User: Which surface does this nanobody cover on its target, a DUF3969 family protein from Enterobacterales?

Target: MKNDMSVIVSMLCKKTPKVMNLIQESLDIFIALRCSSVEEIMNDKTLLDDLNRYVNETLYDEMDLEYGSVIIKIVSNK

Starting nanobody: QVQLQESGGGLVQPGGSLRLSCAASGFGVDFFGMSWVRQAPGEGREWVSYIERFNGDTYYADSVKGRFTIARDNVKNTLYLLMDSLKSDDTAVYYCARGSFRNRNPTDLGSYKVWGQGTQVTVSS

Expert: It covers a helical face where the target's Leu22, Ile29, Leu33 and Tyr54 offer hydrophobic surface beside acidic Glu25, Glu57, Asp61 and Glu62. All structures and effects of changes here are computed, not measured. Each round alters the template, meaning the best design so far.

User: Any binding penalty from Arg98 to Thr?

Expert: Yes, a penalty is predicted. In the binder's CDR3 loop, Arg98 forms a salt bridge with the target's Asp61, which short, neutral threonine cannot replace. The variant has no reliable pose.

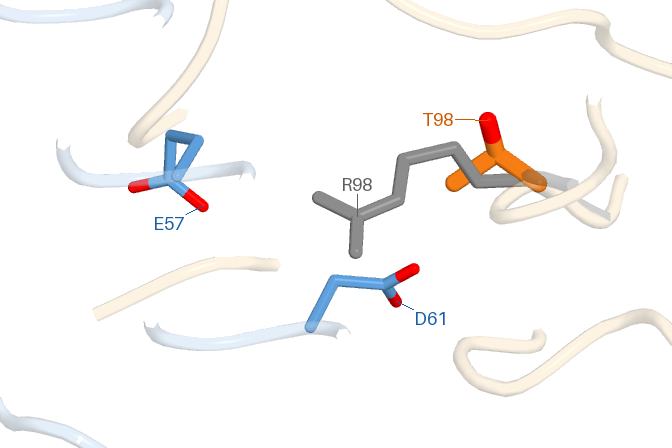
Arg98 to Thr, overlaid on the earlier pose, with the old side chain gray, the new one orange, and target Glu57 and Asp61 blue. Here and below, any dashes link polar atoms that lie close in one sampled model; only those that persist from model to model count as bonds in the text.

User: Does Arg102 to Gly gain or lose affinity?

Expert: It loses predicted affinity. This CDR3 arginine pairs with the target's Glu25 and Glu62. With glycine the binder cannot be placed confidently, suggesting that the charge pairing helps anchor it.

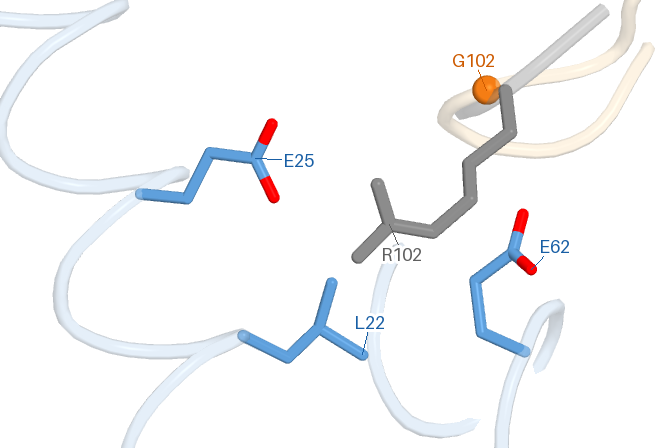
Arg102 to Gly, with target Leu22, Glu25 and Glu62.

User: Is it true that Phe32 to Trp leaves binding unaffected?

Expert: No, predicted binding rises, and this becomes the template. In CDR1, phenylalanine rests against the target's Glu57. Tryptophan also hydrogen-bonds to it and reaches target Thr58 and Asp61. The larger ring and its NH apparently outweigh a lost salt bridge between binder Asp30 and target Arg34.

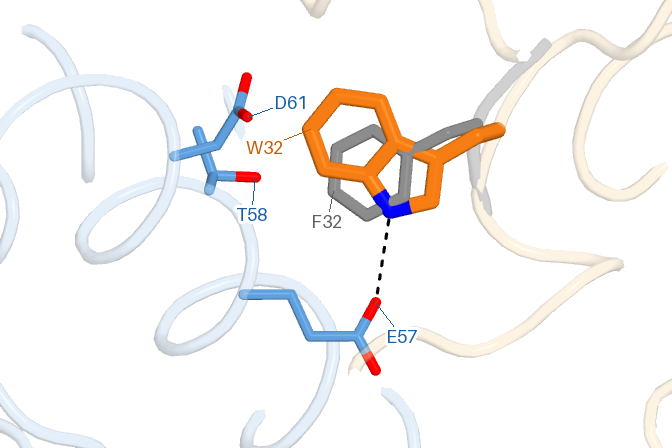
Phe32 to Trp, with target Glu57, Thr58 and Asp61.

User: Is Asp30 to Glu with Pro106 to Tyr predicted to bind less well than the template?

Expert: Yes, predicted binding is weaker. Asp30 in CDR1 only grazes the target's Arg34, while Glu30 and either residue at CDR3 position 106 make no lasting contact. The binder's Phe31 moves from target Asp50 and Arg53 to Phe30 and Leu33, but neither change can be singled out.

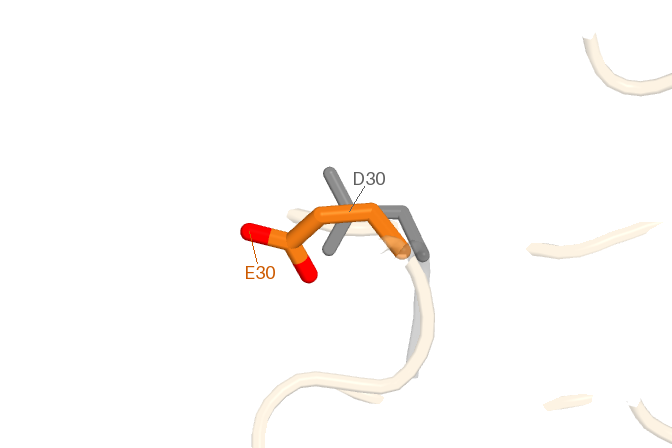
Asp30 to Glu, with the old binder overlaid on the new pose and no target residue close enough to draw.

User: Does Phe31 to Glu strengthen binding?

Expert: No, predicted binding gets far weaker, with no dependable pose. This CDR1 ring lies against the target's Asp50, Arg53, Tyr54 and Glu57. Glutamate probably both sacrifices that packing and repels the nearby acids.

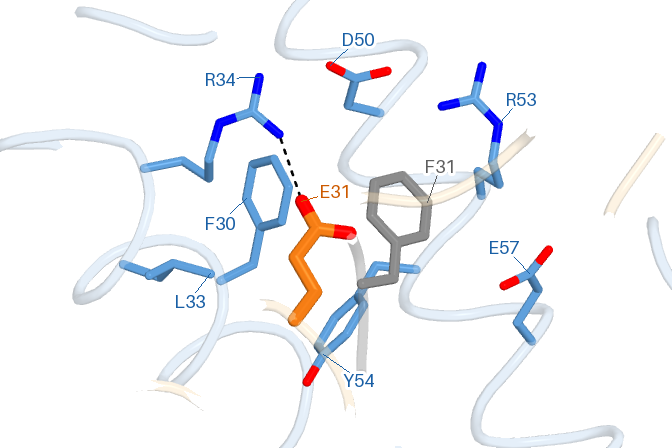
Phe31 to Glu, with target residues including Asp50, Arg53, Tyr54 and Glu57.

User: Does Phe27 to Leu with Lys113 to Leu disrupt association?

Expert: Yes, modelled association suffers. In CDR1, Phe27 just brushes the target's Glu57, whereas Leu27 meets target Asp50, Arg53 and Tyr54 in a shifted pose. In CDR3, Leu113 touches target Asp61 but loses lysine's salt bridges to Asp61 and Glu62. Either change could be responsible.

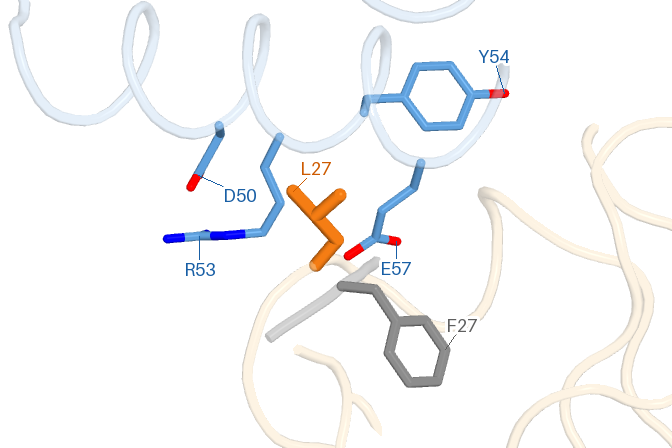
Phe27 to Leu, with the old binder overlaid on the new pose, beside target Asp50, Arg53, Tyr54 and Glu57.

User: Any penalty from Gly26 to Ala?

Expert: Yes, a computed penalty. This CDR1 glycine has no stable target contact. Alanine touches the target's Arg53, but the pose shifts and binder Gly28 loses its backbone hydrogen bond to target Glu57. The loop may need glycine's small size or flexibility.

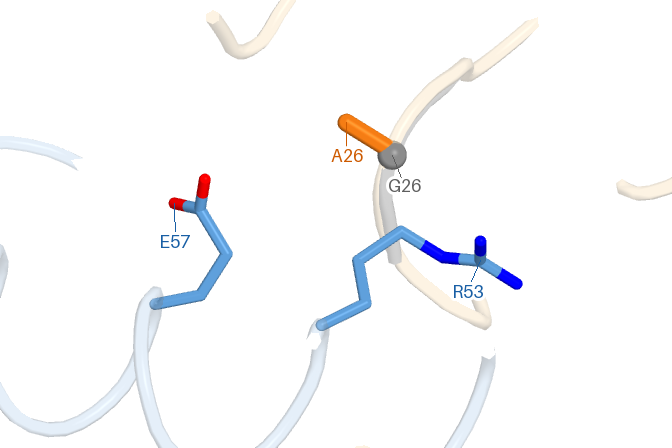
Gly26 to Ala, with the old binder overlaid on the new pose, beside target Arg53 and Glu57.

User: Does Gly28 to Lys with Phe31 to Leu gain or lose affinity?

Expert: It loses modelled affinity. Both CDR1 positions switch partners: Lys28 meets the target's Arg34 instead of Glu57, and Leu31 keeps target Tyr54 but otherwise moves to Phe30 and Leu33. The binder's Arg53 and Phe54 in CDR2 lose hold of target Tyr54, so the cost may be spread across loops.

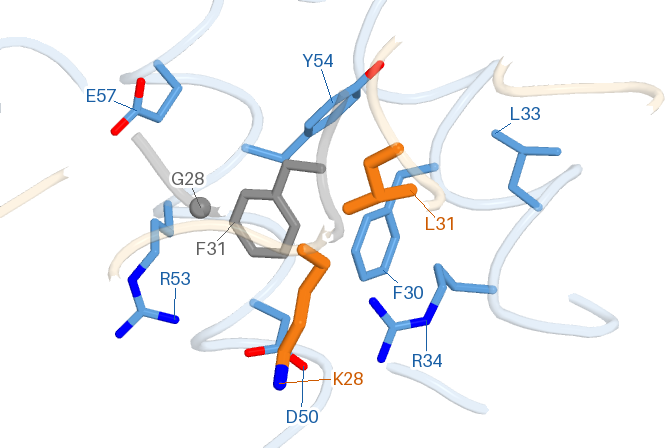
Gly28 to Lys and Phe31 to Leu, with target residues including Phe30, Leu33, Arg34, Tyr54 and Glu57.

User: Is it true that Asn55 to Gly leaves binding unaffected?

Expert: No, predicted binding drops. This CDR2 asparagine only skims the target's Leu33, and glycine makes no lasting contact. That explains little, though CDR1 contacts also rearrange, hinting at an indirect effect.

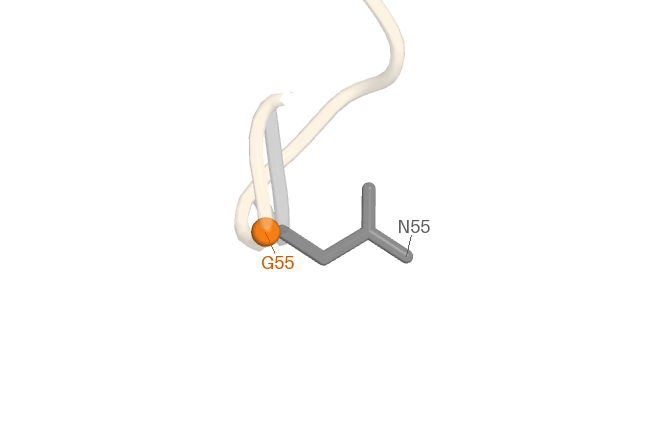
Asn55 to Gly, with the old binder overlaid on the new pose and no target residue close enough to draw.

User: Is Trp32 to Phe with Asn105 to Asp expected to bind less well?

Expert: Yes, it is predicted to bind more weakly. Phenylalanine gives up the hydrogen bond to target Glu57 and the packing against Thr58 and Asp61. CDR3 position 105 has no steady partner either way, so reversing the earlier gain is the likelier cause.

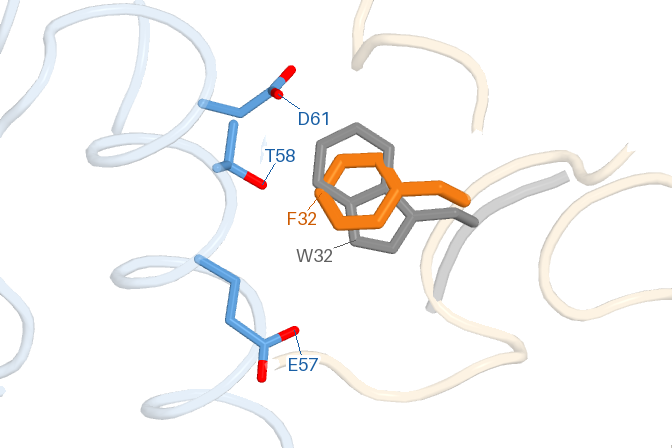
Trp32 to Phe, with target Glu57, Thr58 and Asp61.

User: Does Asp30 to Glu with Gly99 to Leu strengthen binding?

Expert: Yes, predicted binding strengthens, and both join the template. The longer Glu30 forms a salt bridge with the target's Arg34, despite nearby target Asp50. CDR3's Leu99, like glycine, makes no stable contact, but binder Phe101 gains a backbone hydrogen bond to target Asp61. Glu30 also appears in an earlier losing pair, so it cannot take the credit alone.

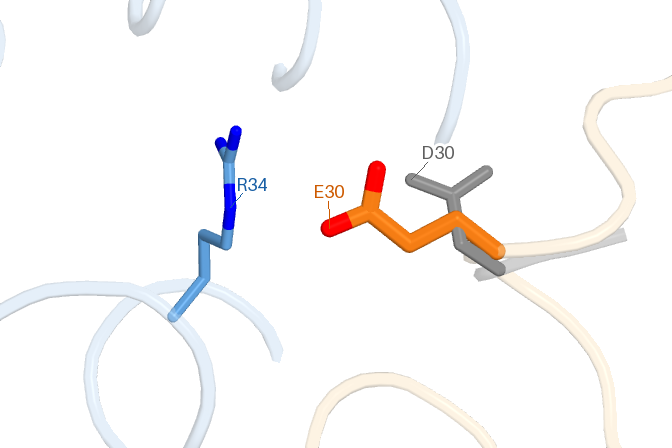
Asp30 to Glu, with target Arg34.

User: Does Phe31 to Tyr with Ser100 to Lys disrupt association?

Expert: Yes, severely in the prediction. Tyr31 keeps the target's Tyr54 but leaves Asp50, Arg53 and Glu57 for Phe30 and Arg34. In CDR3, Lys100 presses against target Asp61, which serine hardly reaches. The ring's relocation may be costly, but its effect is not isolated.

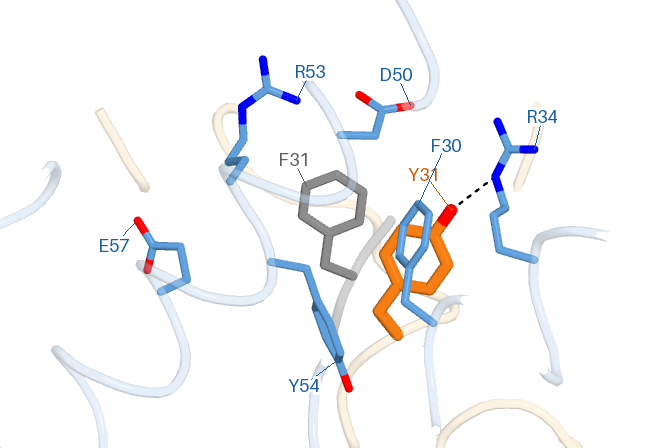
Phe31 to Tyr, with target residues including Phe30, Arg34 and Tyr54.

User: Any penalty from the binder's Asp57 to Asn?

Expert: None is predicted, and no bonus either, so the template stays. Neither side chain at this CDR2 position engages the target steadily, which probably makes the charge unimportant.

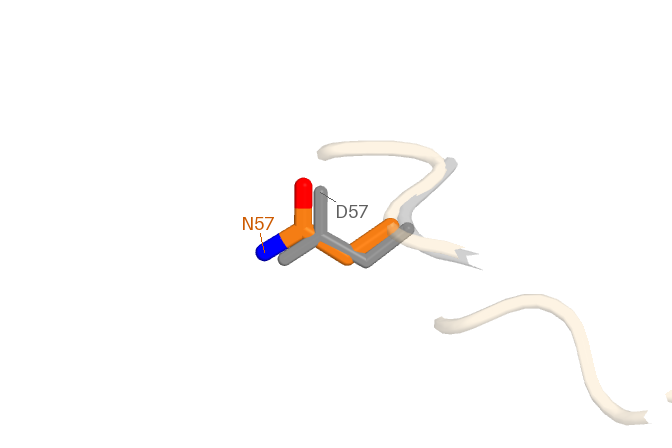
Asp57 to Asn, with no target residue close enough to draw.

User: Does Trp32 to Thr gain or lose affinity?

Expert: It loses a great deal of predicted affinity. Threonine keeps none of tryptophan's contacts with target Glu57, Thr58 and Asp61. Together with the phenylalanine result, this suggests that the site rewards a large ring able to donate a hydrogen bond.

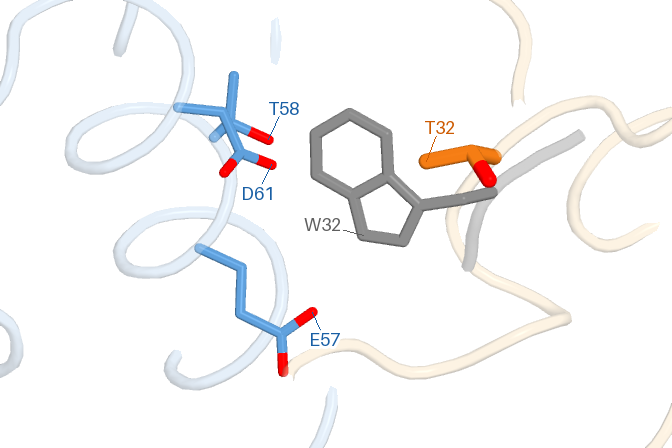
Trp32 to Thr, with target Glu57, Thr58 and Asp61.

User: Is it true that Arg98 to Gln leaves binding unaffected?

Expert: No, predicted binding drops sharply, and the pose becomes uncertain. Glutamine is longer than threonine but equally unable to form a salt bridge with target Asp61, pointing to a need for positive charge.

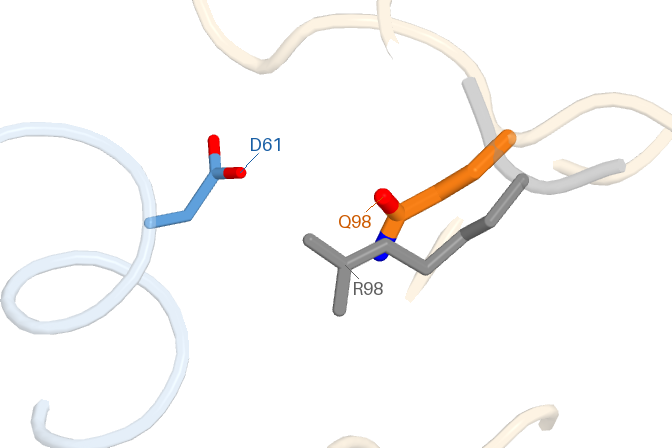
Arg98 to Gln, with target Asp61.

User: Is the Gly28 to Thr variant predicted to bind less well than the template?

Expert: No, it is predicted to bind better, and it becomes the template. Threonine retains glycine's backbone hydrogen bond to the target's Glu57 and adds side-chain hydrogen bonds to target Arg53 and Glu57. Its hydroxyl can both donate and accept, which plausibly suits these oppositely charged neighbors.

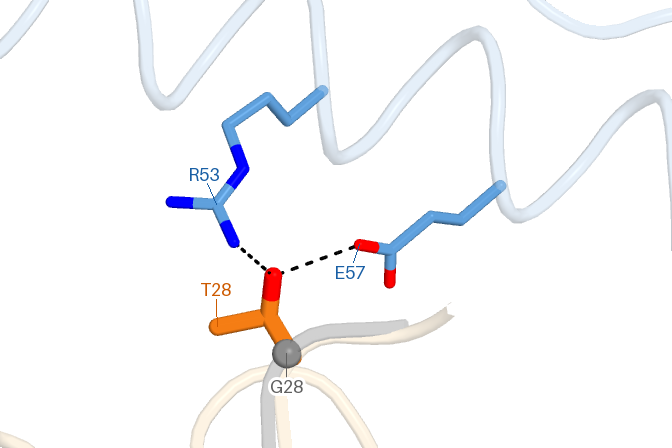
Gly28 to Thr, with target Arg53 and Glu57.

User: Does Asn103 to Gly strengthen binding?

Expert: No, computed binding stays about the same, and the template keeps asparagine. Neither residue at this CDR3 position holds the target. Binder Arg102 loses its packing against target Glu62 but keeps its salt bridges, which may matter more.

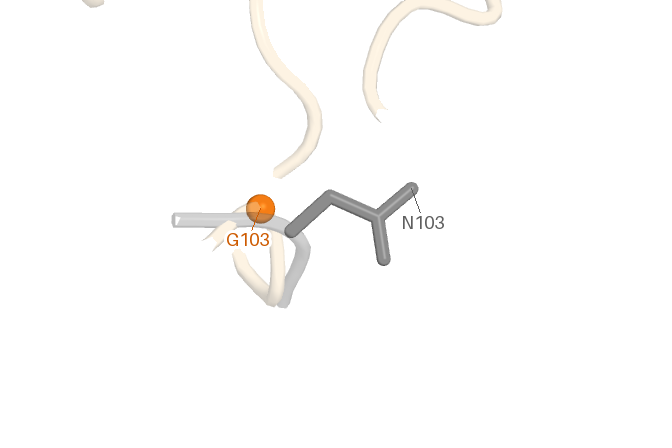
Asn103 to Gly, with no target residue close enough to draw.

User: Does Phe31 to Tyr with Trp32 to Phe disrupt association?

Expert: Yes, predicted association is much weaker. Tyr31 adds hydrogen bonds to the target's Arg53 and the backbone of its Asp50, but binder Thr28 loses its bond to that arginine. Phe32 lacks tryptophan's hydrogen bond to target Glu57 and its contact with Thr58. Both changes may contribute.

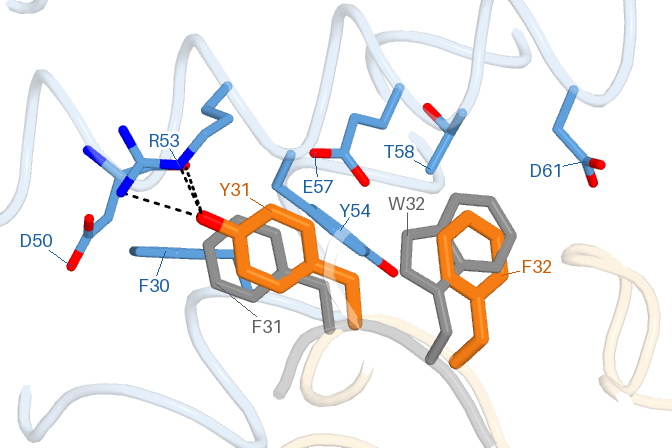
Phe31 to Tyr and Trp32 to Phe, with target residues including Asp50, Arg53, Glu57 and Thr58.

User: Which design is best overall, and what does this target want?

Expert: The best carries Gly28 to Thr, Asp30 to Glu, Phe32 to Trp and Gly99 to Leu. It is predicted to bind far better than the start, with a confidently modelled interface.

Final sequence: QVQLQESGGGLVQPGGSLRLSCAASGFTVEFWGMSWVRQAPGEGREWVSYIERFNGDTYYADSVKGRFTIARDNVKNTLYLLMDSLKSDDTAVYYCARLSFRNRNPTDLGSYKVWGQGTQVTVSS

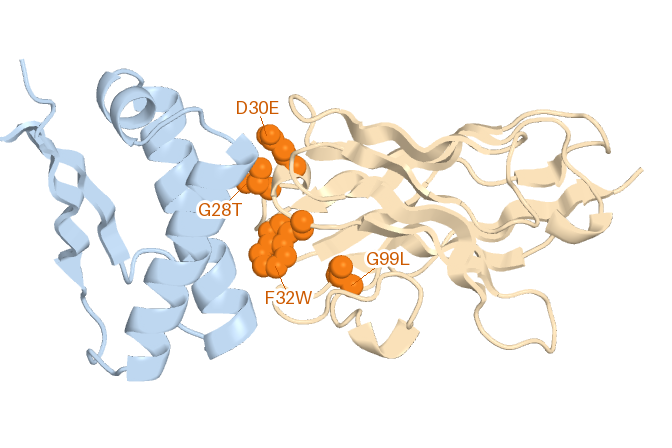
The final complex, with the target pale blue, the binder pale orange and side chains that differ from the start as orange spheres.

In CDR1, the predictions favor a small hydroxyl side chain at binder position 28 for target Arg53 and Glu57, phenylalanine at 31 against target Asp50, Arg53 and Tyr54, and tryptophan at 32 across target Glu57, Thr58 and Asp61. Binder Glu30, facing target Arg34, is supported only together with Leu99.

In CDR3, they favor arginines at 98 and 102, matched to the target's Asp61 and to its Glu25 and Glu62, respectively. The binder's Phe54 and Phe101 cover the hydrophobic surface, though no round tests them.

They disfavor removing those arginines, shrinking Trp32, putting an acid at 31, and changes that draw Phe31 off its patch, even from peripheral binder positions such as 26 and 55. New contacts bring no predicted benefit in the variants where CDR1 loses that seat.